Researcher: The target is a DUF2750 domain-containing protein, possibly just one domain of it: MTTPSAANSARFFTEAIRDGAVWTVRDADGMPAPMNASGERAMPFWSLRTRAERVREISPEYHPFEVVSIPLDDFQTKWLPGLSRDGLKVGVNWAGARATGYDLSPEEVETRLDIERASGGHPGIKRIEGTAGSLPLRHPSA

The starting design is a 64-residue minibinder: SVEELLIRIKYLFEYYFAERGEEFRERLEAFVERLRREGLSDEEIIALARRFAREMWARYEAEQ

The two are predicted to dock like this:
């Protein structure tokens, strides 16, 4: 049986590849990187804005943060290497009032994104720039 | 902690100021290291690092 955290972790990759973006949070002091139960620091990321906003709504610790987006290319080419250099884990789709879940190494995240991209998990997800913008409407038409 | 604050500020600058974020990371680390050599407490360093970051933020914003 898949736990909620495992299900949330798996959906991170499918959704991030589908949408071309991930989400994180910031406040005046910056991007949070709390220490997890194993004594490792992890920075949280979400595959949907709504996942991040839900955590802000229900977790007192995250109330003061603002949700911001990161293009997936920037996440893979800038953020993951930086997190790896700093010895930080990637918190994927943390949820609940305690804002917890799976923490993966940047290398594991990179590998999982590459696998998901190669598998073509959602047919026709990739869009060619310059098309009449019709497929951003996939979300409204669903 | 000082380490947590440094991480938070460094990634904020990298998010908003792209190529200048690495420059800022180096300057912030040097600033904190100087304060440690001067014997400041972690609380003092945290307060000064926040001020440093806010001043640099305003400067970088004005230069965009």
């Amino acid at each position: 049986m898949t736990t909620p955290s495992a299900a949330n972790s798996a959906r991170f990759f499918t959704e991030a590849i589908r949408d071309g973006a991930v989400w994180t949070v910031r406040d005046a002091d910056g991007m949070p990187a709390p220490m997890n139960a194993s004594g490792e620091r992890a920075m949280p990321f979400w595959s949907l804005r709504t996942r991040a906003e839900r955590v802000r709504e229900i977790s007192p610790e995250y109330h003061p943060f603002e949700v911001v987006s990161i293009p997936l290319d920037d996440f893979q080419t800038k953020w993951l290497p930086g997190l790896s250099r700093d010895g930080l884990k990637v918190g994927v789709n943390w949820a609940g009032a305690r804002a917890t879940g799976y923490d993966l190494s940047p290398e594991e995240v990179e590998t999982r994104l590459d696998i998901e991209r190669a598998s073509g998990g959602h047919p026709g997800i990739k869009r060619i720039e310059g098309t009449a913008g019709s497929l951003p409407l996939r979300h409204p038409s669903a | 902690s000082v380490e947590e604050l440094l991480i938070r500020i460094k990634y904020l600058f990298e998010y908003y100021f792209a190529e200048r974020g690495e420059e800022f990371r180096e300057r912030l680390e040097a600033f904190v290291e100087r304060l440690r050599r001067e014997g400041l407490s972690d609380e003092e360093i945290i307060a000064l690092a926040r001020r440093f970051a806010r001043e640099m933020w305003a400067r970088y914003e004005a230069e965009q």

Where do they meet?

Modeller: The structures and binding outcomes here are all computational estimates, and none has been measured. The binder's first helix lies across a hydrophobic patch that includes target Met31, Met43, Val68, Ile70, Trp79, Leu83 and Leu88. Around it are charged target residues, including Arg26, Asp27, Asp29, Arg41, Lys78 and Asp86.

Researcher: Binder Leu5, in the first helix, rests against target Asp29. Would Leu5→Ser bind any differently from the starting design?

Modeller: Yes, it is predicted to bind more weakly, so the start remains the current lead. No reliable bound structure emerges, though lost packing or serine's lower helix propensity could be responsible.

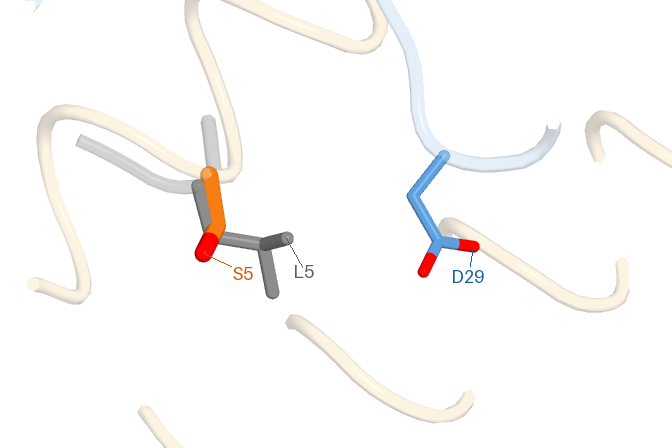
Leu5→Ser beside target Asp29, with the old side chain gray, the new one orange and target residues blue. The close-ups each come from a single predicted structure, whose polar contacts are dashed; the text follows the consensus of the predictions, so the two can differ.

Researcher: Binder Tyr15, further along that helix, touches target Met31, Val68, Ile70 and Trp79 and hydrogen-bonds to the Ser69 backbone. Would Tyr15→Asn lose grip?

Modeller: Yes, its predicted grip loosens greatly. Its placement is uncertain, but asparagine is probably too small and polar for this hydrophobic patch.

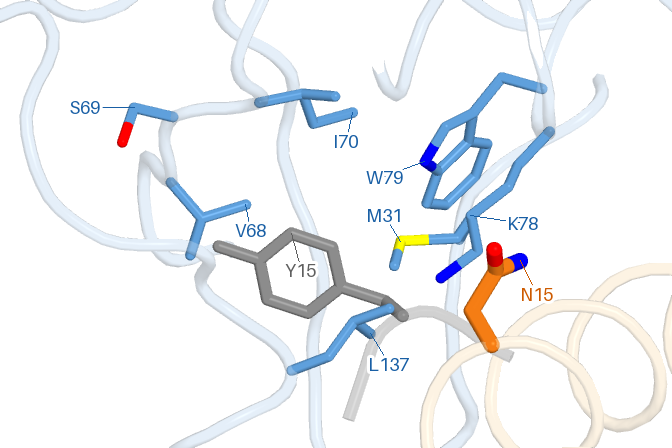
Tyr15→Asn with target Met31, Val68, Ser69, Ile70 and Trp79.

Researcher: Binder Arg8, in the first helix, forms a salt bridge with target Asp27, touches Asp29 through Pro32 and Phe65, and shares a backbone hydrogen bond with Met31. Explain what Arg8→Glu does.

Modeller: It leaves predicted binding about unchanged and is not kept. Glutamate retains packing on target Gly30 through Pro32 and the Met31 bond. A new hydrogen bond to the target's Ala33 backbone may offset the lost salt bridge.

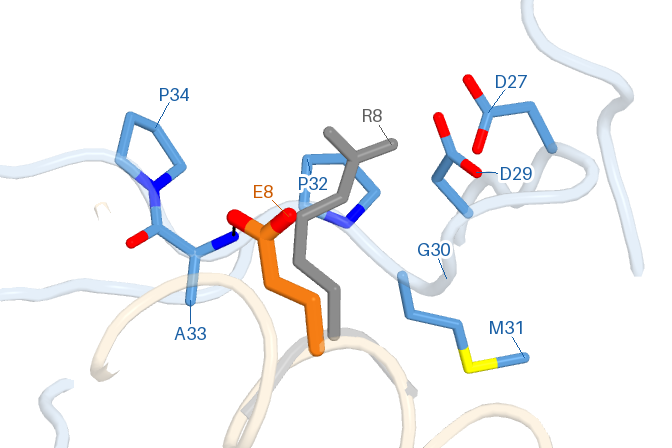
Arg8→Glu with target Asp27, Gly30, Met31, Pro32 and Ala33.

Researcher: Should Tyr15→Leu, replacing the ring that sits against target Met31, Val68, Ile70 and Trp79, go into affinity maturation?

Modeller: It is optional; modelled binding seems unaffected, and tyrosine stays. Leucine loses target Val68 and the Ser69 bond but still reaches Met31, Ile70 and Trp79, suggesting that hydrophobic packing matters more than the hydroxyl.

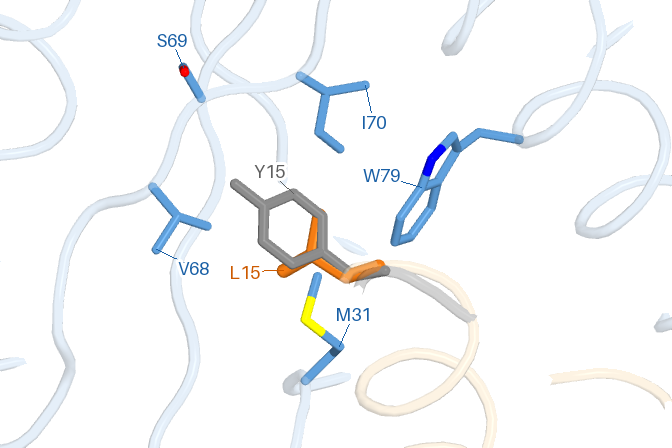
Tyr15→Leu with target Met31, Val68, Ser69, Ile70 and Trp79.

Researcher: Binder Ile7, in the first helix, leans on target Leu88. Would Ile7→Phe bind differently from the current lead?

Modeller: Yes, more weakly in the prediction. The ring may be too bulky there, although there is no trustworthy pose to confirm that.

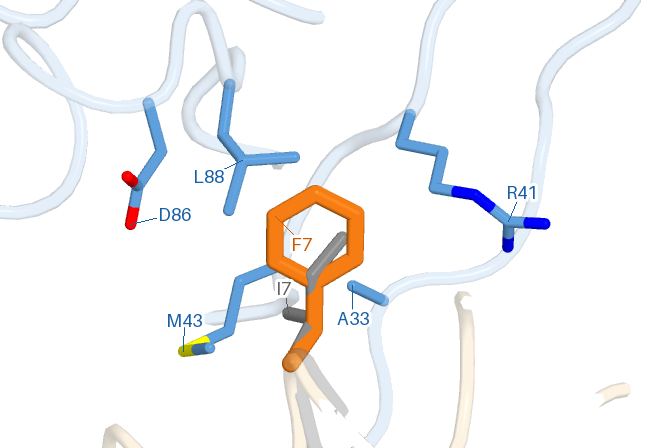
Ile7→Phe with target Ala33, Arg41, Met43, Asp86 and Leu88.

Researcher: Binder Leu12, also in that helix, contacts target Arg26 and Gly30. If Leu12→Phe were made, would it lose grip?

Modeller: No, its expected grip stays about the same, and leucine is retained. Phenylalanine meets the same target residues, so despite some contact changes elsewhere, its extra bulk seems to add little.

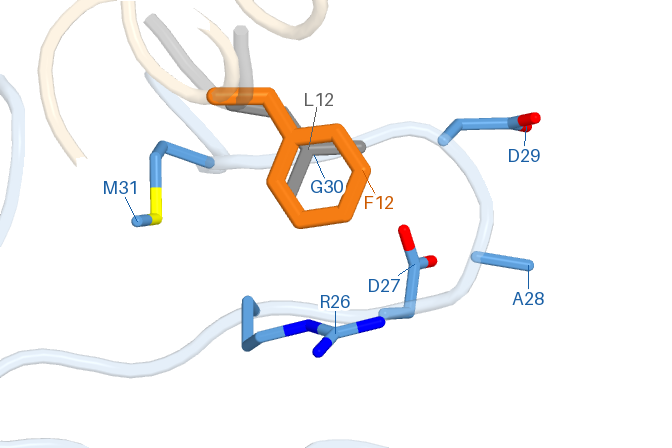
Leu12→Phe with target Arg26 through Met31.

Researcher: Back at binder Tyr15, on the target's Met31, Val68, Ile70 and Trp79 patch, explain what Tyr15→Val does.

Modeller: It severely impairs predicted binding, leaving no dependable picture of the complex. Valine is hydrophobic, but it is shorter than leucine and branches next to the backbone, which probably costs both reach and helix stability.

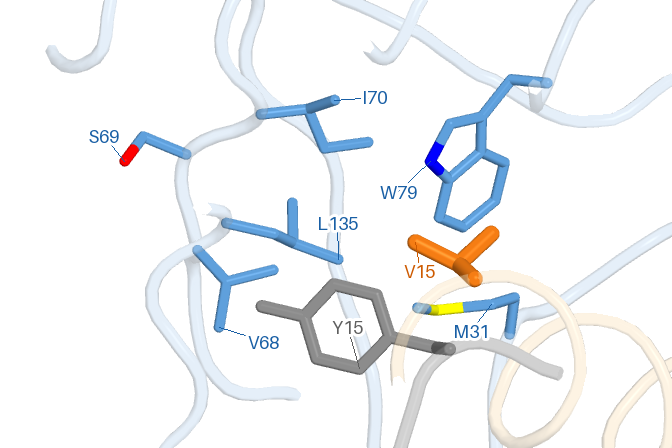
Tyr15→Val with target Met31, Val68, Ile70 and Trp79.

Researcher: Ser1, at the binder's amino terminus, hydrogen-bonds to target Arg41. Should Ser1→Tyr go into affinity maturation?

Modeller: No; it is predicted to undermine binding. The new contacts are unresolved, but the much longer side chain may be unable to reproduce serine's hydrogen bond.

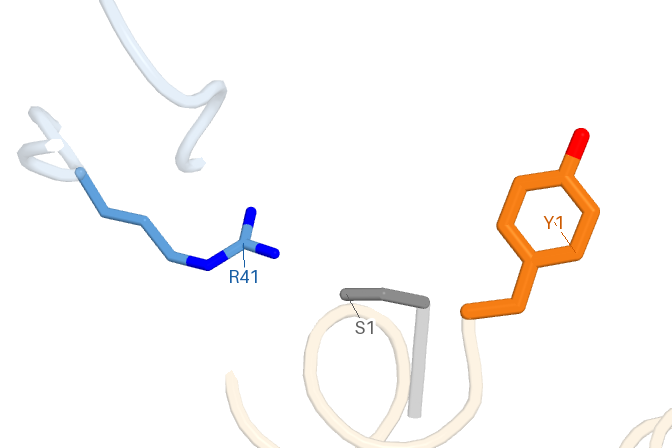
Ser1→Tyr with target Arg41.

Researcher: Binder Ala18, in the loop after the first helix, has no consistent target contact. Would Ala18→Pro bind any differently?

Modeller: Yes, it is predicted to bind more strongly and becomes the current lead. The backbone at position 18 now hydrogen-bonds to target Lys78, and binder Glu14 settles against target Lys78 and Trp79, while binder Leu5 and Arg8 lose some packing. Proline's rigidity may hold the loop in a suitable shape.

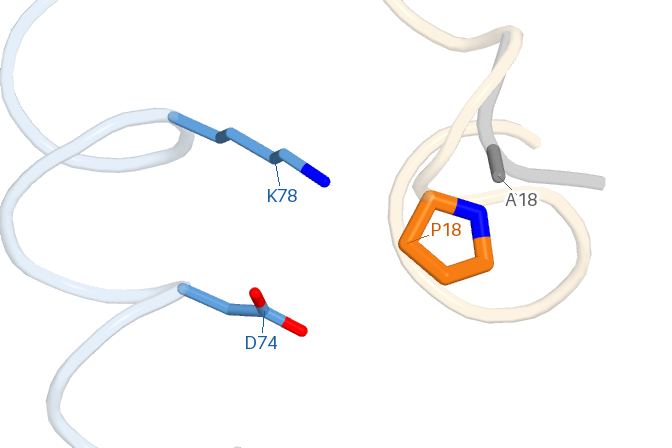
Ala18→Pro with target Asp74 and Lys78.

Researcher: Binder Tyr11, midway along the first helix, nestles among target Met31, Met43, Trp79, Gly82, Leu83, Asp86 and Leu88. It hydrogen-bonds to Asp86 and the Gly82 and Leu83 backbones. Would adding Tyr11→Ile cost the current lead its grip?

Modeller: Its computed grip loosens sharply, so tyrosine stays. The binder shifts, and isoleucine touches only target Met43, Trp79, Asp86 and Leu88, with none of those hydrogen bonds. The pocket appears to suit a long ring with a polar tip, though this trial cannot separate the two features.

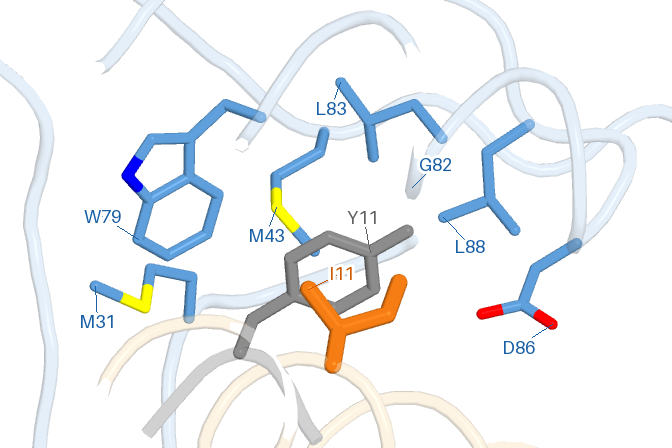
Tyr11→Ile with target Met31, Met43, Trp79, Gly82, Leu83, Asp86 and Leu88.

Researcher: In the current lead, binder Tyr15 touches target Met31, Val68 and Trp79. Explain what Tyr15→Phe does.

Modeller: It enhances predicted binding and is carried forward with Pro18. Phenylalanine keeps those contacts and adds target Ile70. Tyrosine's bond to target Ser69 is already absent in the Pro18 design, so removing the hydroxyl plausibly lets the ring sit better at little cost.

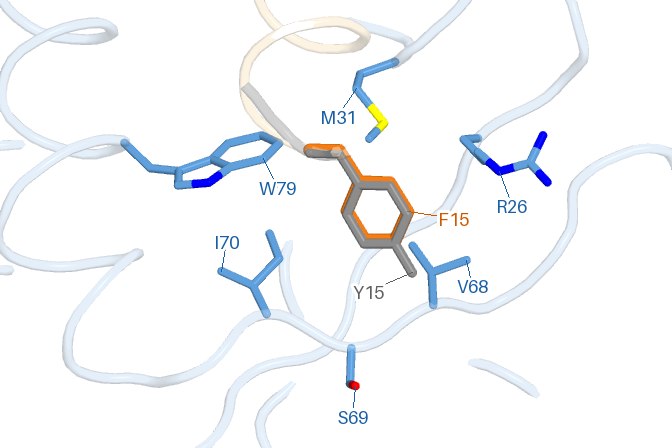
Tyr15→Phe with target Met31, Val68, Ser69, Ile70 and Trp79.

Researcher: Binder Arg8 now pairs with target Asp27 and lies against Asp29 and Gly30. Should Arg8→Leu go into affinity maturation?

Modeller: No; it seems to undermine modelled binding badly, and no convincing arrangement is found. Leucine may suit this polar edge poorly. It also cannot form the salt bridge, though the starting design tolerates that loss with glutamate.

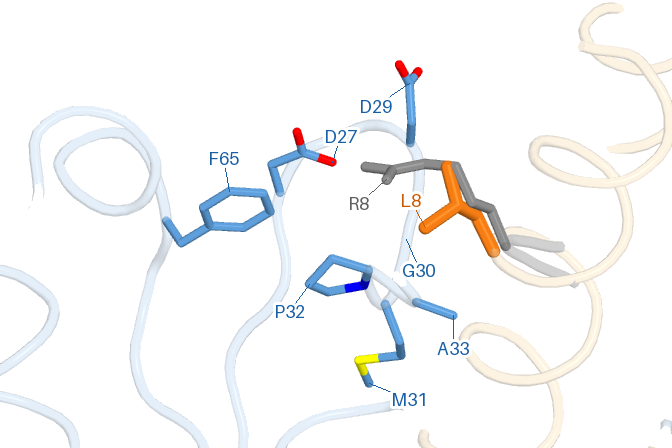
Arg8→Leu with target Asp27, Asp29, Gly30 and Met31.

Researcher: Take the same arginine, paired with target Asp27. Would Arg8→Glu, this time alongside Phe15 and Pro18, bind differently from the current lead?

Modeller: Yes, it is expected to bind far more weakly, so arginine stays. Repulsion from target Asp27 and Asp29 cannot be the whole explanation, since the same mutation is neutral in the starting design. Perhaps the compensating bond to target Ala33 is now out of reach, but the structure is too uncertain to tell.

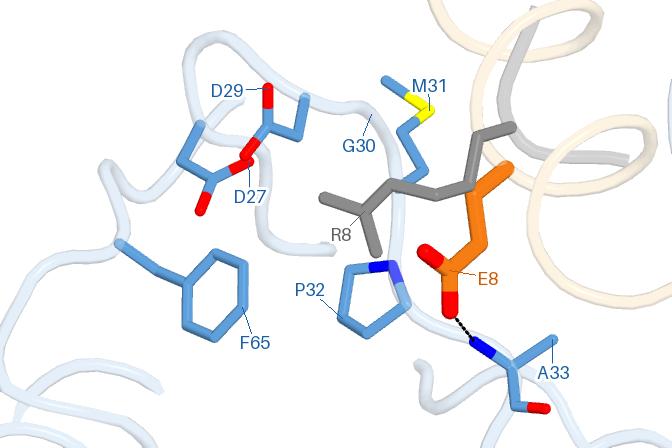
Arg8→Glu with target Asp27, Asp29, Gly30 and Ala33.

Researcher: Binder Phe15 sits against target Met31, Val68, Ile70 and Trp79. Would a Phe15→Met variant lose grip?

Modeller: Yes, its predicted grip loosens greatly. Methionine touches the same residues, so the contacts do not explain the drop. A flexible chain may fill the space less well than a rigid ring.

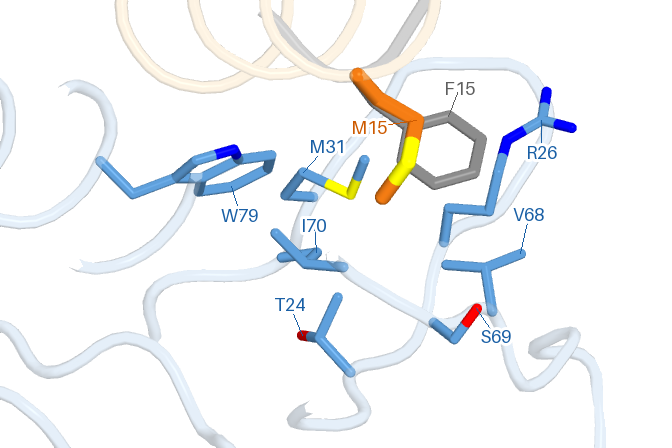
Phe15→Met with target Met31, Val68, Ile70 and Trp79.

Researcher: Binder Glu14, late in the first helix, rests on target Lys78 and Trp79. Explain what Glu14→Leu does.

Modeller: It enhances computed binding and joins the current lead. Leucine touches the same residues, although binder Pro18 loses its hydrogen bond to target Lys78. A nonpolar side chain probably better matches the tryptophan ring and the hydrocarbon stem of the lysine.

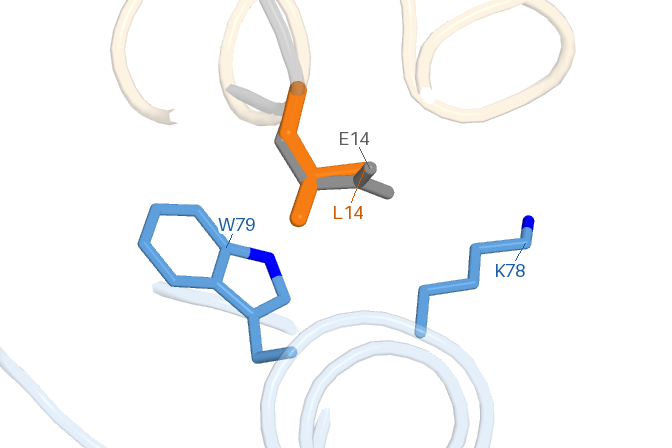
Glu14→Leu with target Lys78 and Trp79.

Researcher: With binder Leu14 now against target Lys78 and Trp79, should Leu14→Asp go into affinity maturation?

Modeller: No; it is predicted to undermine binding severely. Aspartate makes no lasting target contact, and the salt bridges from binder Lys10 to target Asp86 and from binder Glu19 to target Lys78 disappear, despite gains near the binder's amino terminus. It is probably too short and polar for this surface.

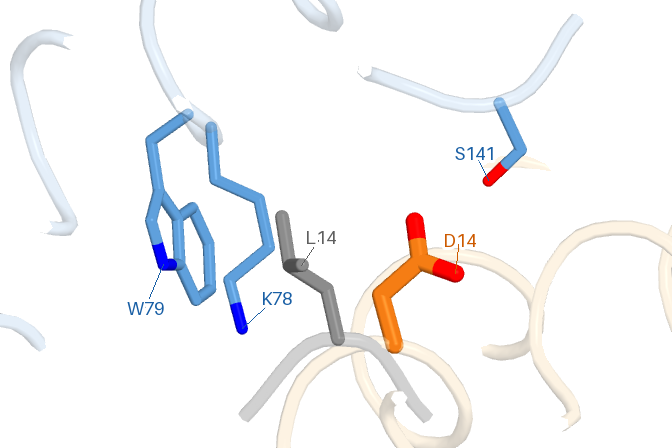
Leu14→Asp with target Lys78, Trp79 and Ser141.

Researcher: Which design ranks best overall?

Modeller: The one combining Glu14→Leu, Tyr15→Phe and Ala18→Pro. It is predicted to bind far better than the start, with a confidently modelled interface.

Its sequence is: SVEELLIRIKYLFLFYFPERGEEFRERLEAFVERLRREGLSDEEIIALARRFAREMWARYEAEQ

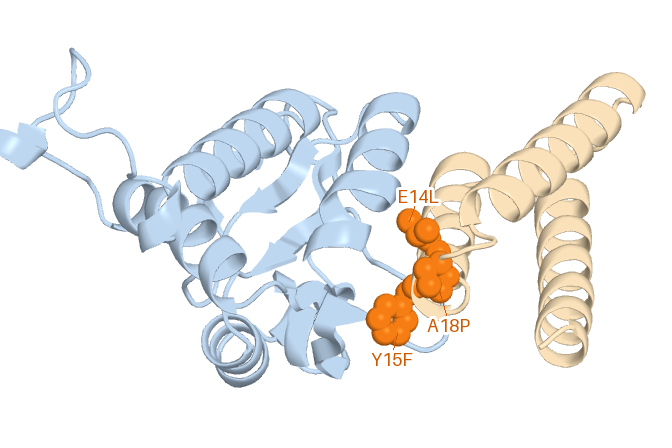
The whole final complex, with the target pale blue, the binder pale orange and binder Leu14, Phe15 and Pro18 as orange spheres.

Researcher: What does this target want from a binder?

Modeller: The predictions favor a helix whose hydrophobic face covers target Met31 and Trp79. On the binder, that means tyrosine at 11 for packing and hydrogen bonds, leucine at 14 against target Lys78 and Trp79, and phenylalanine at 15 reaching target Val68 and Ile70. They also favor proline at 18 in the following loop and arginine at 8 facing target Asp27.

They argue against isoleucine at 11, aspartate at 14, and asparagine, valine or methionine at 15. Less strongly, they disfavor aromatic replacements for binder Ser1 or Ile7 and serine in place of Leu5. Leucine and glutamate at 8 are best avoided once Phe15 and Pro18 are present, since a mutation tolerated in one design can be costly in a close relative.